Researcher: The target is a GYD domain-containing protein from Methanotrichaceae.

Target sequence: MKNYIMLTTLTEEGSRTVKNQPERILQVNKAVESWGAKIVGQYALFGPYDFLTLLQADDDMTILKIAAELGSRGTLKTMTLPAVTIDEFVKGISE

Starting antibody Fv: VH: QVQLVQSEAEVKKPGSSVKVSCKASGGRFDLAFVSWVRQAPGQGLEWMGGIFVLTDDTNYAQKFQGRVTITADKSTSTAYMELSSLRSEDTAVYYCARSKDWFLSPDYLALAYWGQGTLVTVSS VL: DIQMTQSPSSLSASVGDRVTITCRASQSIDIYLNWYQQKPGKAPKLLIYAADKLKSGVPSRFSGSGSGTDFTLTISSLQPEDFATYYCQQTLKLPLTFGQGTKVEIK

The two are predicted to dock like this:
Amino acid sequence: MKNYIMLTTLTEEGSRTVKNQPERILQVNKAVESWGAKIVGQYALFGPYDFLTLLQADDDMTILKIAAELGSRGTLKTMTLPAVTIDEFVKGISE
Amino acid sequence: QVQLVQSEAEVKKPGSSVKVSCKASGGRFDLAFVSWVRQAPGQGLEWMGGIFVLTDDTNYAQKFQGRVTITADKSTSTAYMELSSLRSEDTAVYYCARSKDWFLSPDYLALAYWGQGTLVTVSS
Amino acid sequence: DIQMTQSPSSLSASVGDRVTITCRASQSIDIYLNWYQQKPGKAPKLLIYAADKLKSGVPSRFSGSGSGTDFTLTISSLQPEDFATYYCQQTLKLPLTFGQGTKVEIK
């Protein structure tokens, strides 16, 4: 189980939809999970990104497929970072 | 190419129920919003309800609340509408219609694809 | 629920005429307005979504305009195949609601 941080920027079209129908974010989340990721946390942001989503998946290809599915519709763009927890990092460096 | 094929016309007695099927092919059925829309002879379109296939979340027009049940089976790409306690005024053509598979696009609830319609006749 | 009111209920026009149909929402629906065409004995067909965007394959003589509460479908030059009933529909909120329809007859 690997950890990922997905940062999302809405396009103008995506922003209009989220403003008028914010519940559709939950529908997108269900699609993401049906494609093999687990959403561990999600936040709306101030600044250059609109959402941060904490994901877990078994392999990188699952996350790459999800990013392609989300980005192919002209409503959002993603930047995805593979990540380890601080506890995992400390343990790994300390060995 | 998305296609929607509905079950055959039915004749029903008052007080009974009807269950109409709508088999989808093509596209992303799991990401669709499927609606049921009816049209009585010589009348306009009347939205009955719909289902977000992925979540099984349903919404019904108040007029049909308590009489209509809408379900979907992702494994067979088939949606169903069941209407109970039938009356003569329920005689109509019943359409299934579905959205595209866009998530945050303003057209995801647009009824881009329509079945051929199923005539349900309720007669005593 | 959001009520949709179309006008006129029906109209007659000649081939080549410019035809306009209006649709009013009982509250603002931003751009979440669709137009459908239905010919006798056939299922409806989506023409326009998001107020002004043509569905792929729809002739360019069809156009939509408006936002908020007032919307218009325009057929710039009516053709014989445009004999149909036209419906607007809002998609901002569930339950989805249709206008009562406008029948276009060609003389």

Modeller: All structures and binding effects here are computed predictions, not experimental measurements.

Researcher: Numbering each chain sequentially, what does heavy R28G do?

Modeller: It scores about level with the starting design, which remains the parent. Heavy Arg28, in CDR-H1, forms a salt bridge with target Glu69 but also lies near target Arg73. Glycine gives up both the attraction and the repulsion, which may roughly cancel.

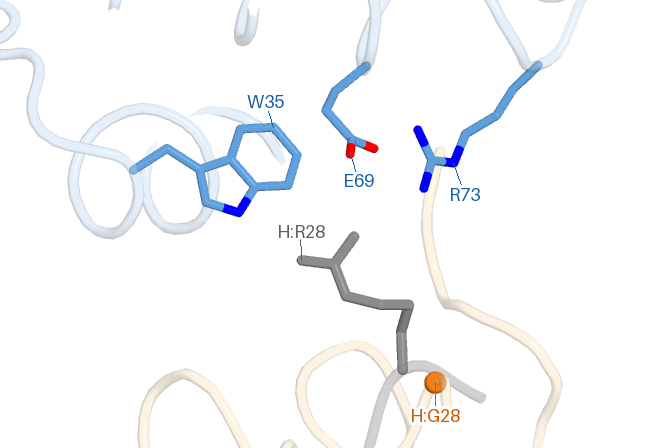
Heavy R28G with target Trp35, Glu69 and Arg73, showing the old side chain in gray, the new in orange and target residues in blue. The close-ups each come from a single predicted structure, whose polar contacts are dashed; the text follows the consensus of the predictions, so the two can differ.

Researcher: What about heavy L31S with heavy D101I?

Modeller: The variant scores below the parent. Heavy Leu31 rests against target Trp35, a hydrophobic contact that the small, polar serine loses. In CDR-H3, Ile101 lacks the backbone hydrogen bond that Asp101 makes to target Arg73. Either loss could contribute.

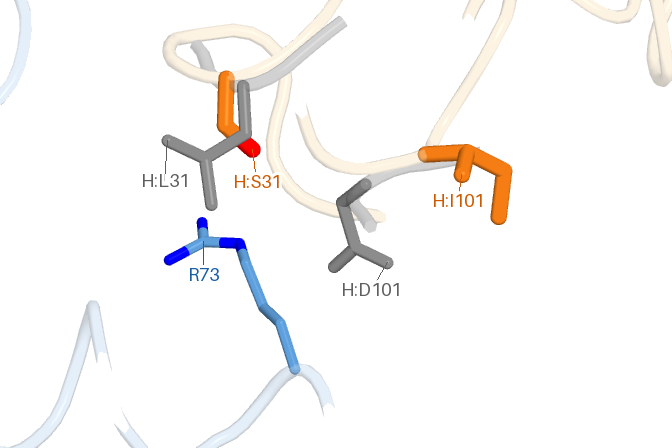
Heavy L31S and D101I near target Arg73, with the old binder laid onto the new pose.

Researcher: And heavy L104D with light Y32W?

Modeller: That is expected to be a far weaker binder. In the parent, heavy Leu104 nestles among target Thr17, Val18, Arg24, Val28 and Thr75, while light Tyr32, in CDR-L1, lies against target Asn20 and Gln21. The variant has no reliable placement, so I can only infer that burying a charge at heavy 104 may be costly.

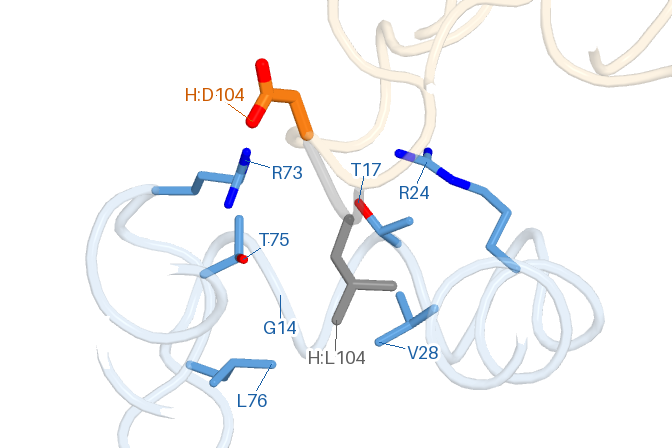
Heavy L104D laid onto the parent's pose, with target residues including Thr17, Arg24, Val28 and Thr75.

Researcher: Suppose those positions take heavy L104T and light Y32S.

Modeller: This variant is far inferior by the score, and its position on the target is also uncertain. Both side chains shrink, plausibly losing packing, but their effects cannot be separated.

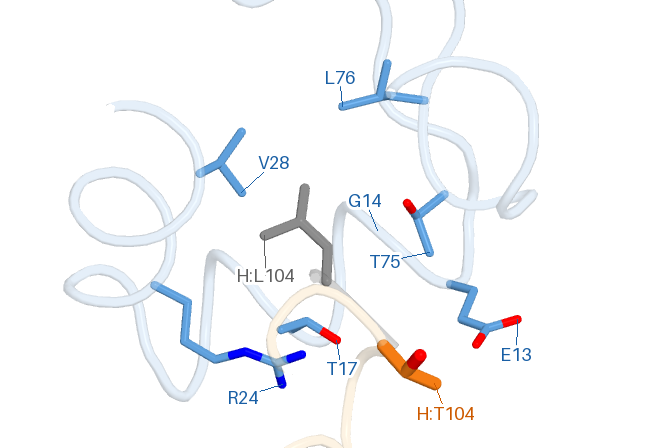
Heavy L104T laid onto the parent's pose, with target residues including Thr17, Arg24 and Val28.

Researcher: How does heavy F103W fare?

Modeller: The score is essentially unchanged, so the parent stays. Like phenylalanine, tryptophan touches target Val28, Ala31, Trp35 and Leu70 and keeps a backbone hydrogen bond to target Arg24, though it loses contact with target Arg73. Either aromatic ring seems to suit this hydrophobic patch.

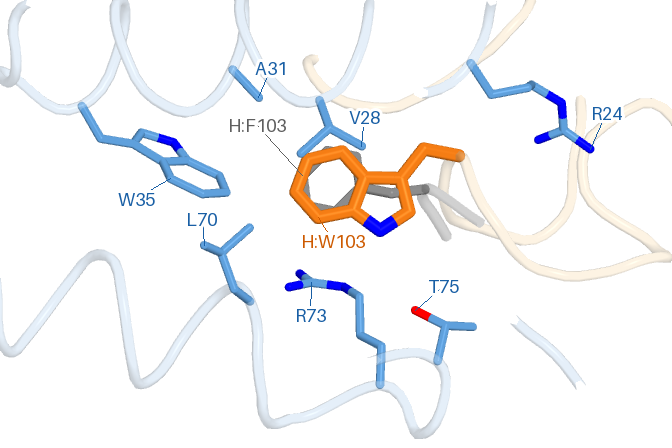
Heavy F103W with target residues including Val28, Ala31, Trp35 and Leu70.

Researcher: What happens with heavy L109Y?

Modeller: It scores above the parent and replaces it. Heavy Leu109 has no lasting target contact, whereas tyrosine reaches target Arg24, and aromatic rings pair well with arginine's flat, charged end. CDR-H3 also resettles: heavy Trp102 gains target Val28 and Leu70, while heavy Phe103 leaves target Ala31. The benefit may come from both the new contact and this rearrangement.

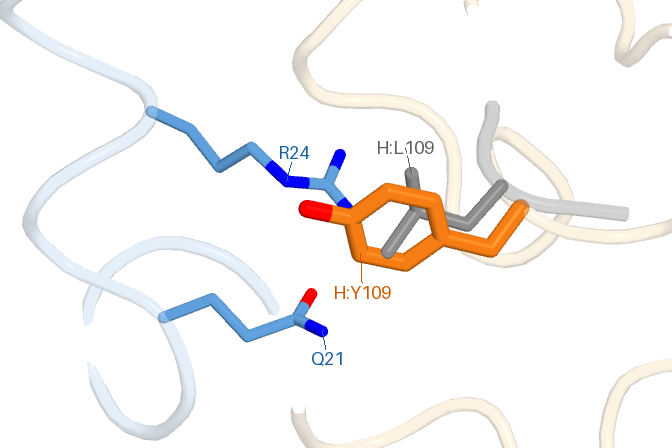
Heavy L109Y with target Gln21 and Arg24.

Researcher: With heavy Tyr109 carried forward, what does light D52S do?

Modeller: It is computed to be neutral and is not kept. Neither side chain at this CDR-L2 position engages the target, which probably explains why.

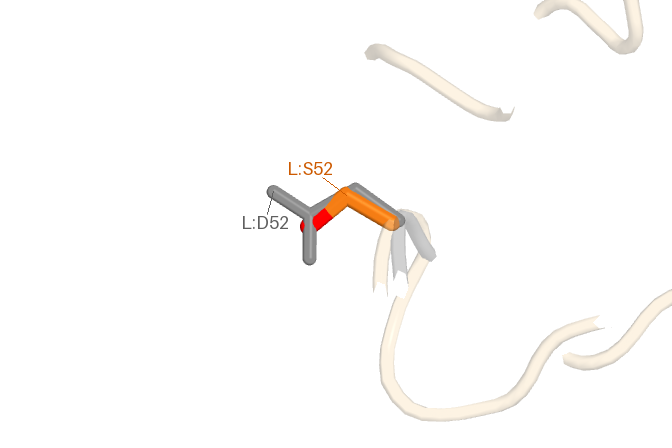
Light D52S, with no target residue close enough to draw.

Researcher: And light Y32F?

Modeller: That ties with the parent, which stays. Phenylalanine lies against target Asn20 and Gln21 just as tyrosine does, so the hydroxyl appears dispensable here.

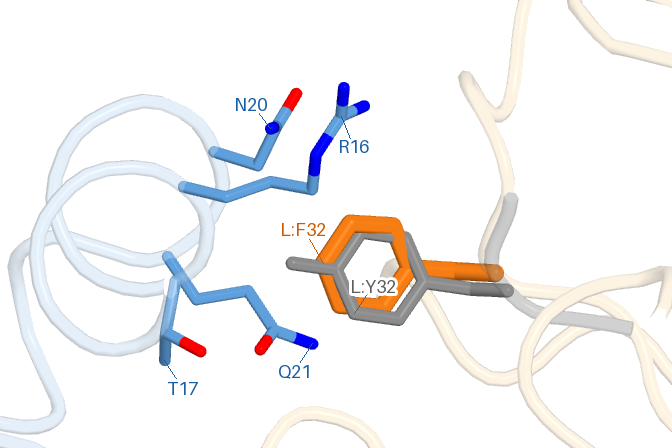
Light Y32F with target Arg16, Thr17, Asn20 and Gln21.

Researcher: What of heavy L104Y with light Y32S?

Modeller: The pair is computed to be unfavorable. Heavy Tyr104 keeps leucine's contacts and extends to target Val18, Ile25 and Leu76. However, light Ser32 only grazes target Asn20, and heavy Tyr109 loses target Arg24. The cost could lie in the missing light-chain ring, the bulkier heavy residue, or both.

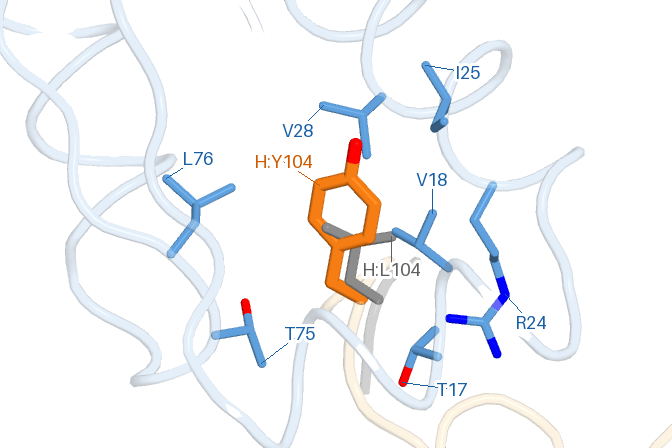
Heavy L104Y with target residues including Val18, Arg24, Ile25, Val28 and Leu76.

Researcher: What does heavy L104G do alone?

Modeller: It is less likely to bind, by the model. The parent's leucine fits against target Arg24, Val28 and Thr75, with a backbone hydrogen bond to target Thr17. Glycine retains only a faint touch on Thr75, suggesting that this pocket needs filling.

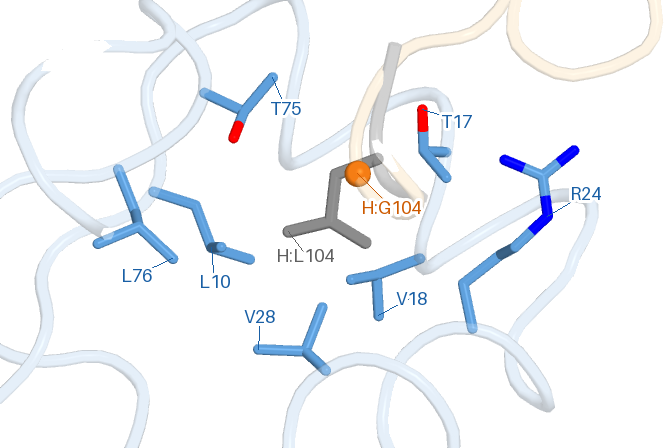
Heavy L104G with target residues including Thr17, Arg24, Val28 and Thr75.

Researcher: How about heavy R28V with heavy Y109T?

Modeller: Together they score below the parent. Valine loses the salt bridge to target Glu69, and threonine hardly reaches target Arg24. Since removing heavy Arg28 is neutral in the starting design, I suspect the lost ring, though this variant does not isolate it.

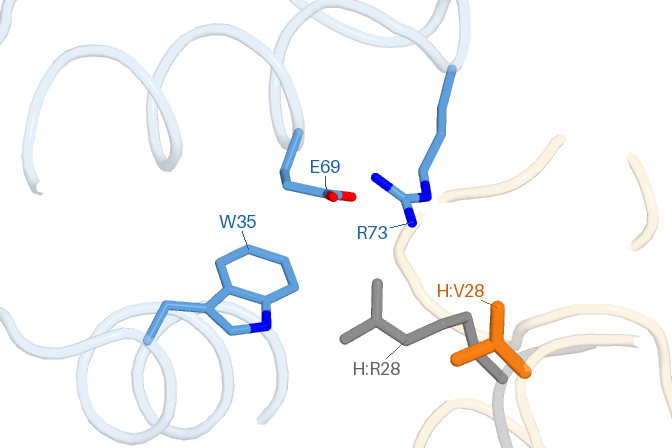
Heavy R28V with target Trp35, Glu69 and Arg73.

Researcher: And heavy W102S with light Y32R?

Modeller: A weaker binder is expected. Heavy Trp102 spreads across target Val28, Trp35, Leu70, Arg73 and Thr75 and hydrogen bonds to Thr75, which serine cannot match. Light Arg32 merely brushes target Asn20 and Gln21, and heavy Tyr109 loses target Arg24. Heavy Phe103 picks up target Ala31 and Arg73, apparently without making up the difference.

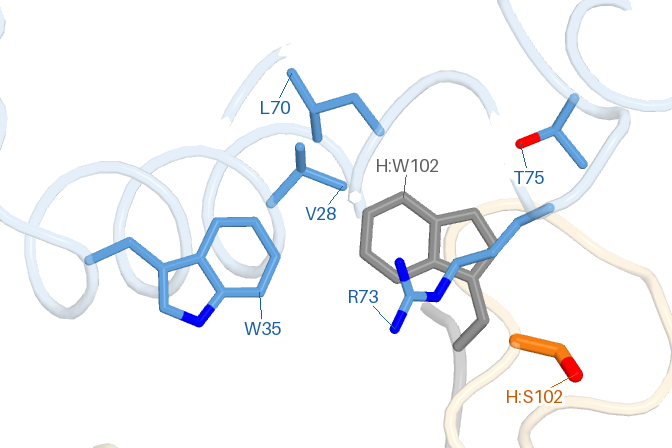
Heavy W102S with target Val28, Trp35, Leu70, Arg73 and Thr75.

Researcher: What comes of heavy L54E with heavy F103T?

Modeller: The variant is inferior by the score. In CDR-H2, Glu54 keeps leucine's contact with target Lys30, without a salt bridge, but loses target Ala31. Heavy Thr103 still touches target Gln27 but not Val28. Both changes remove hydrophobic packing, and heavy Arg28 and Tyr109 also lose their target partners, so the cost may be shared.

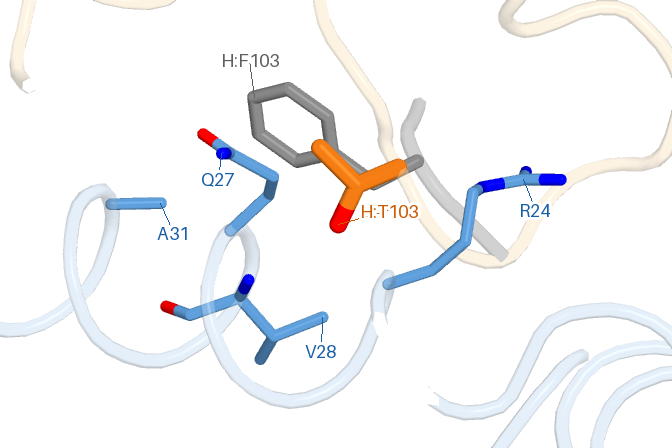
Heavy F103T with target Arg24, Gln27, Val28 and Ala31.

Researcher: And heavy L54K with heavy D101E?

Modeller: That scores far below the parent. Heavy Lys54 leaves target Lys30 and Ala31 for Ser34, perhaps repelled by the target's lysine. Heavy Glu101 loses aspartate's slight touch on target Arg73. These modest differences do not fully explain so large a drop.

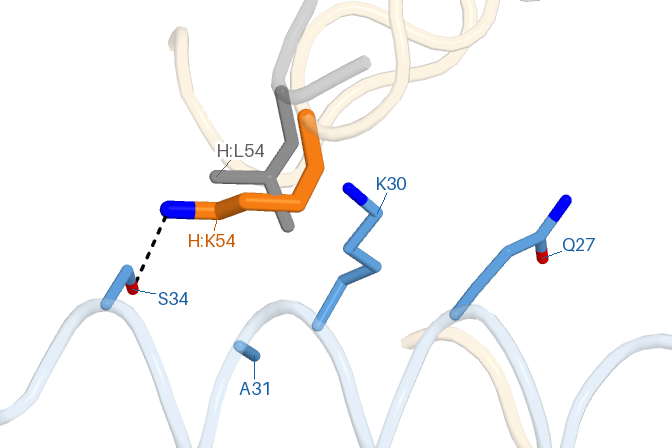
Heavy L54K with target Gln27, Lys30, Ala31 and Ser34.

Researcher: What does heavy S105N bring?

Modeller: It scores on a par with the parent and is not adopted. Where serine only skims the target, asparagine hydrogen bonds through its backbone to target Arg24 and also to the backbone of target Arg73. But heavy Trp102 loses target Leu70 and its bond to target Thr75, so gains and losses may balance.

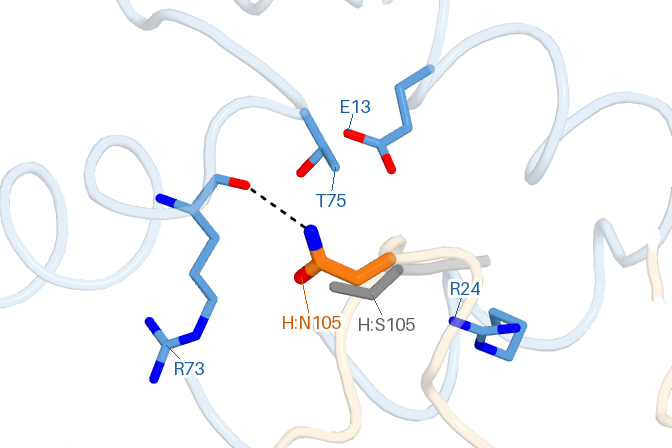
Heavy S105N with target Glu13, Arg24, Arg73 and Thr75.

Researcher: What about heavy L104S alone?

Modeller: By the model, it is much less likely to bind. Serine leaves leucine's pocket and just grazes target Glu13, while heavy Trp102 loses target Val28 and Leu70. This suggests that heavy Leu104 also helps hold the neighboring loop residues against the target.

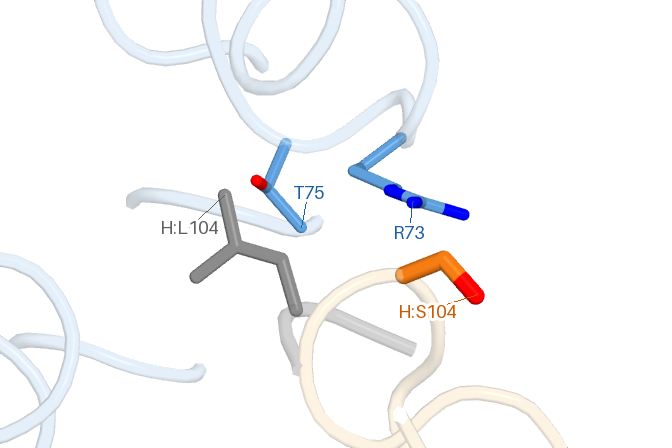
Heavy L104S near target Arg73 and Thr75, with the old binder laid onto the new pose.

Researcher: How do heavy V53A and heavy P106D fare together?

Modeller: They are computed to be favorable, and the variant becomes the parent. Heavy position 53 has no steady target contact before or after. Heavy Asp106 keeps proline's packing against target Glu13, adds a backbone hydrogen bond to it, and forms a salt bridge with target Arg16. Light Tyr32 also regains a hydrogen bond to target Asn20. These bonds plausibly outweigh new like-charge approaches, heavy Asp106 and Asp107 to target Glu13 and light Lys53 to target Arg16, but neither change is assessed alone.

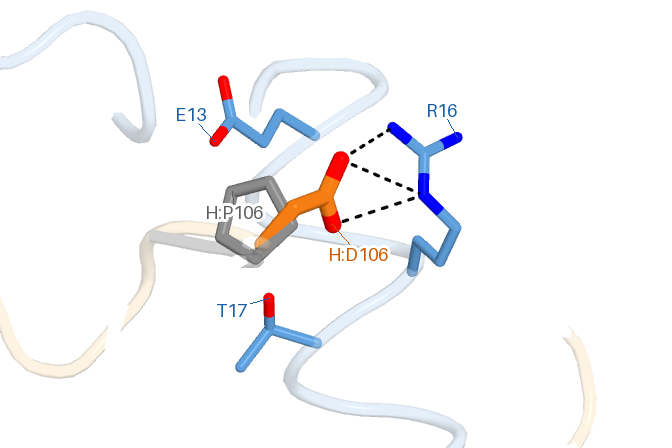
Heavy P106D with target Glu13, Arg16 and Thr17.

Researcher: From that parent, what about heavy S105G with heavy Y109E?

Modeller: The pair is computed to be strongly unfavorable. Neither new residue holds a target contact, so tyrosine's packing on target Arg24 disappears, and glutamate makes no salt bridge in its place. The antibody shifts, and heavy Trp102 loses target Val28. Both the missing ring and glycine's flexibility could unsettle the loop.

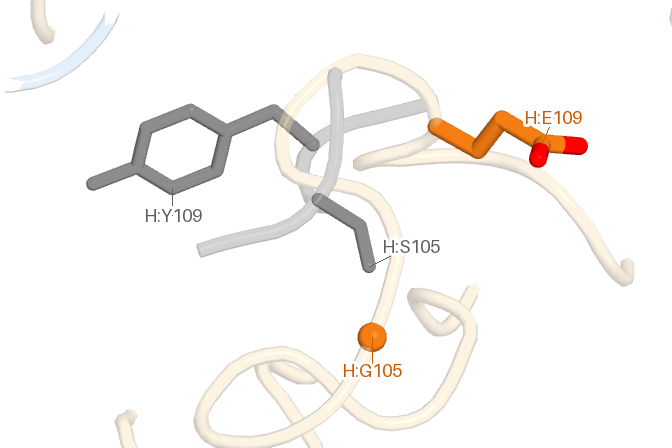
Heavy S105G and Y109E, with the old binder laid onto the new pose and no target residue close enough to draw.

Researcher: Which design is best overall?

Modeller: The one carrying heavy V53A, P106D and L109Y. It scores far above the start, with a moderately confident predicted interface.

Final sequence: VH: QVQLVQSEAEVKKPGSSVKVSCKASGGRFDLAFVSWVRQAPGQGLEWMGGIFALTDDTNYAQKFQGRVTITADKSTSTAYMELSSLRSEDTAVYYCARSKDWFLSDDYYALAYWGQGTLVTVSS VL: DIQMTQSPSSLSASVGDRVTITCRASQSIDIYLNWYQQKPGKAPKLLIYAADKLKSGVPSRFSGSGSGTDFTLTISSLQPEDFATYYCQQTLKLPLTFGQGTKVEIK

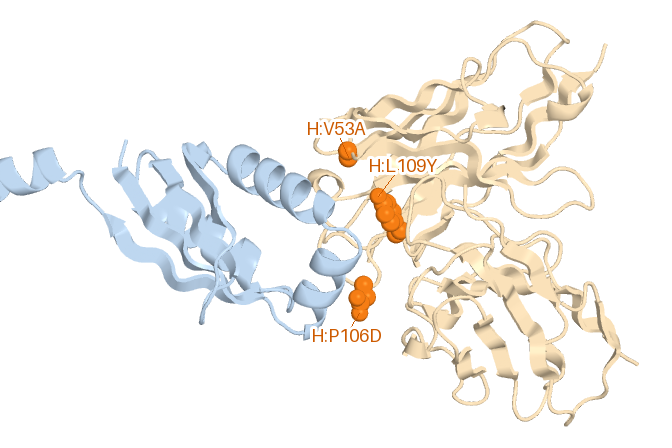
The final complex, with the target pale blue, the binder pale orange and side chains that differ from the start as orange spheres.

Researcher: What does this target want from a binder?

Modeller: The predictions favor a CDR-H3 with substantial hydrophobic side chains. Heavy Leu104 fills the pocket at target Arg24, Val28 and Thr75, and heavy Trp102 covers the patch around target Trp35 and Leu70. Heavy 103 suits an aromatic ring, as does heavy 109 against target Arg24. An acidic residue at heavy 106, facing target Arg16, also looks favorable, though that evidence comes paired with V53A.

Around this core, the predictions favor keeping heavy Leu31 on target Trp35, heavy Leu54 on target Lys30 and Ala31, and tyrosine or phenylalanine at light 32 beside target Asn20 and Gln21. Heavy 28 and light 52 appear more tolerant.

The clearest thing to avoid is a small side chain at heavy 104. Paired changes also argue against a charge at heavy 54 or 104, and against giving up the rings at heavy 102, 103 and 109 or light 32.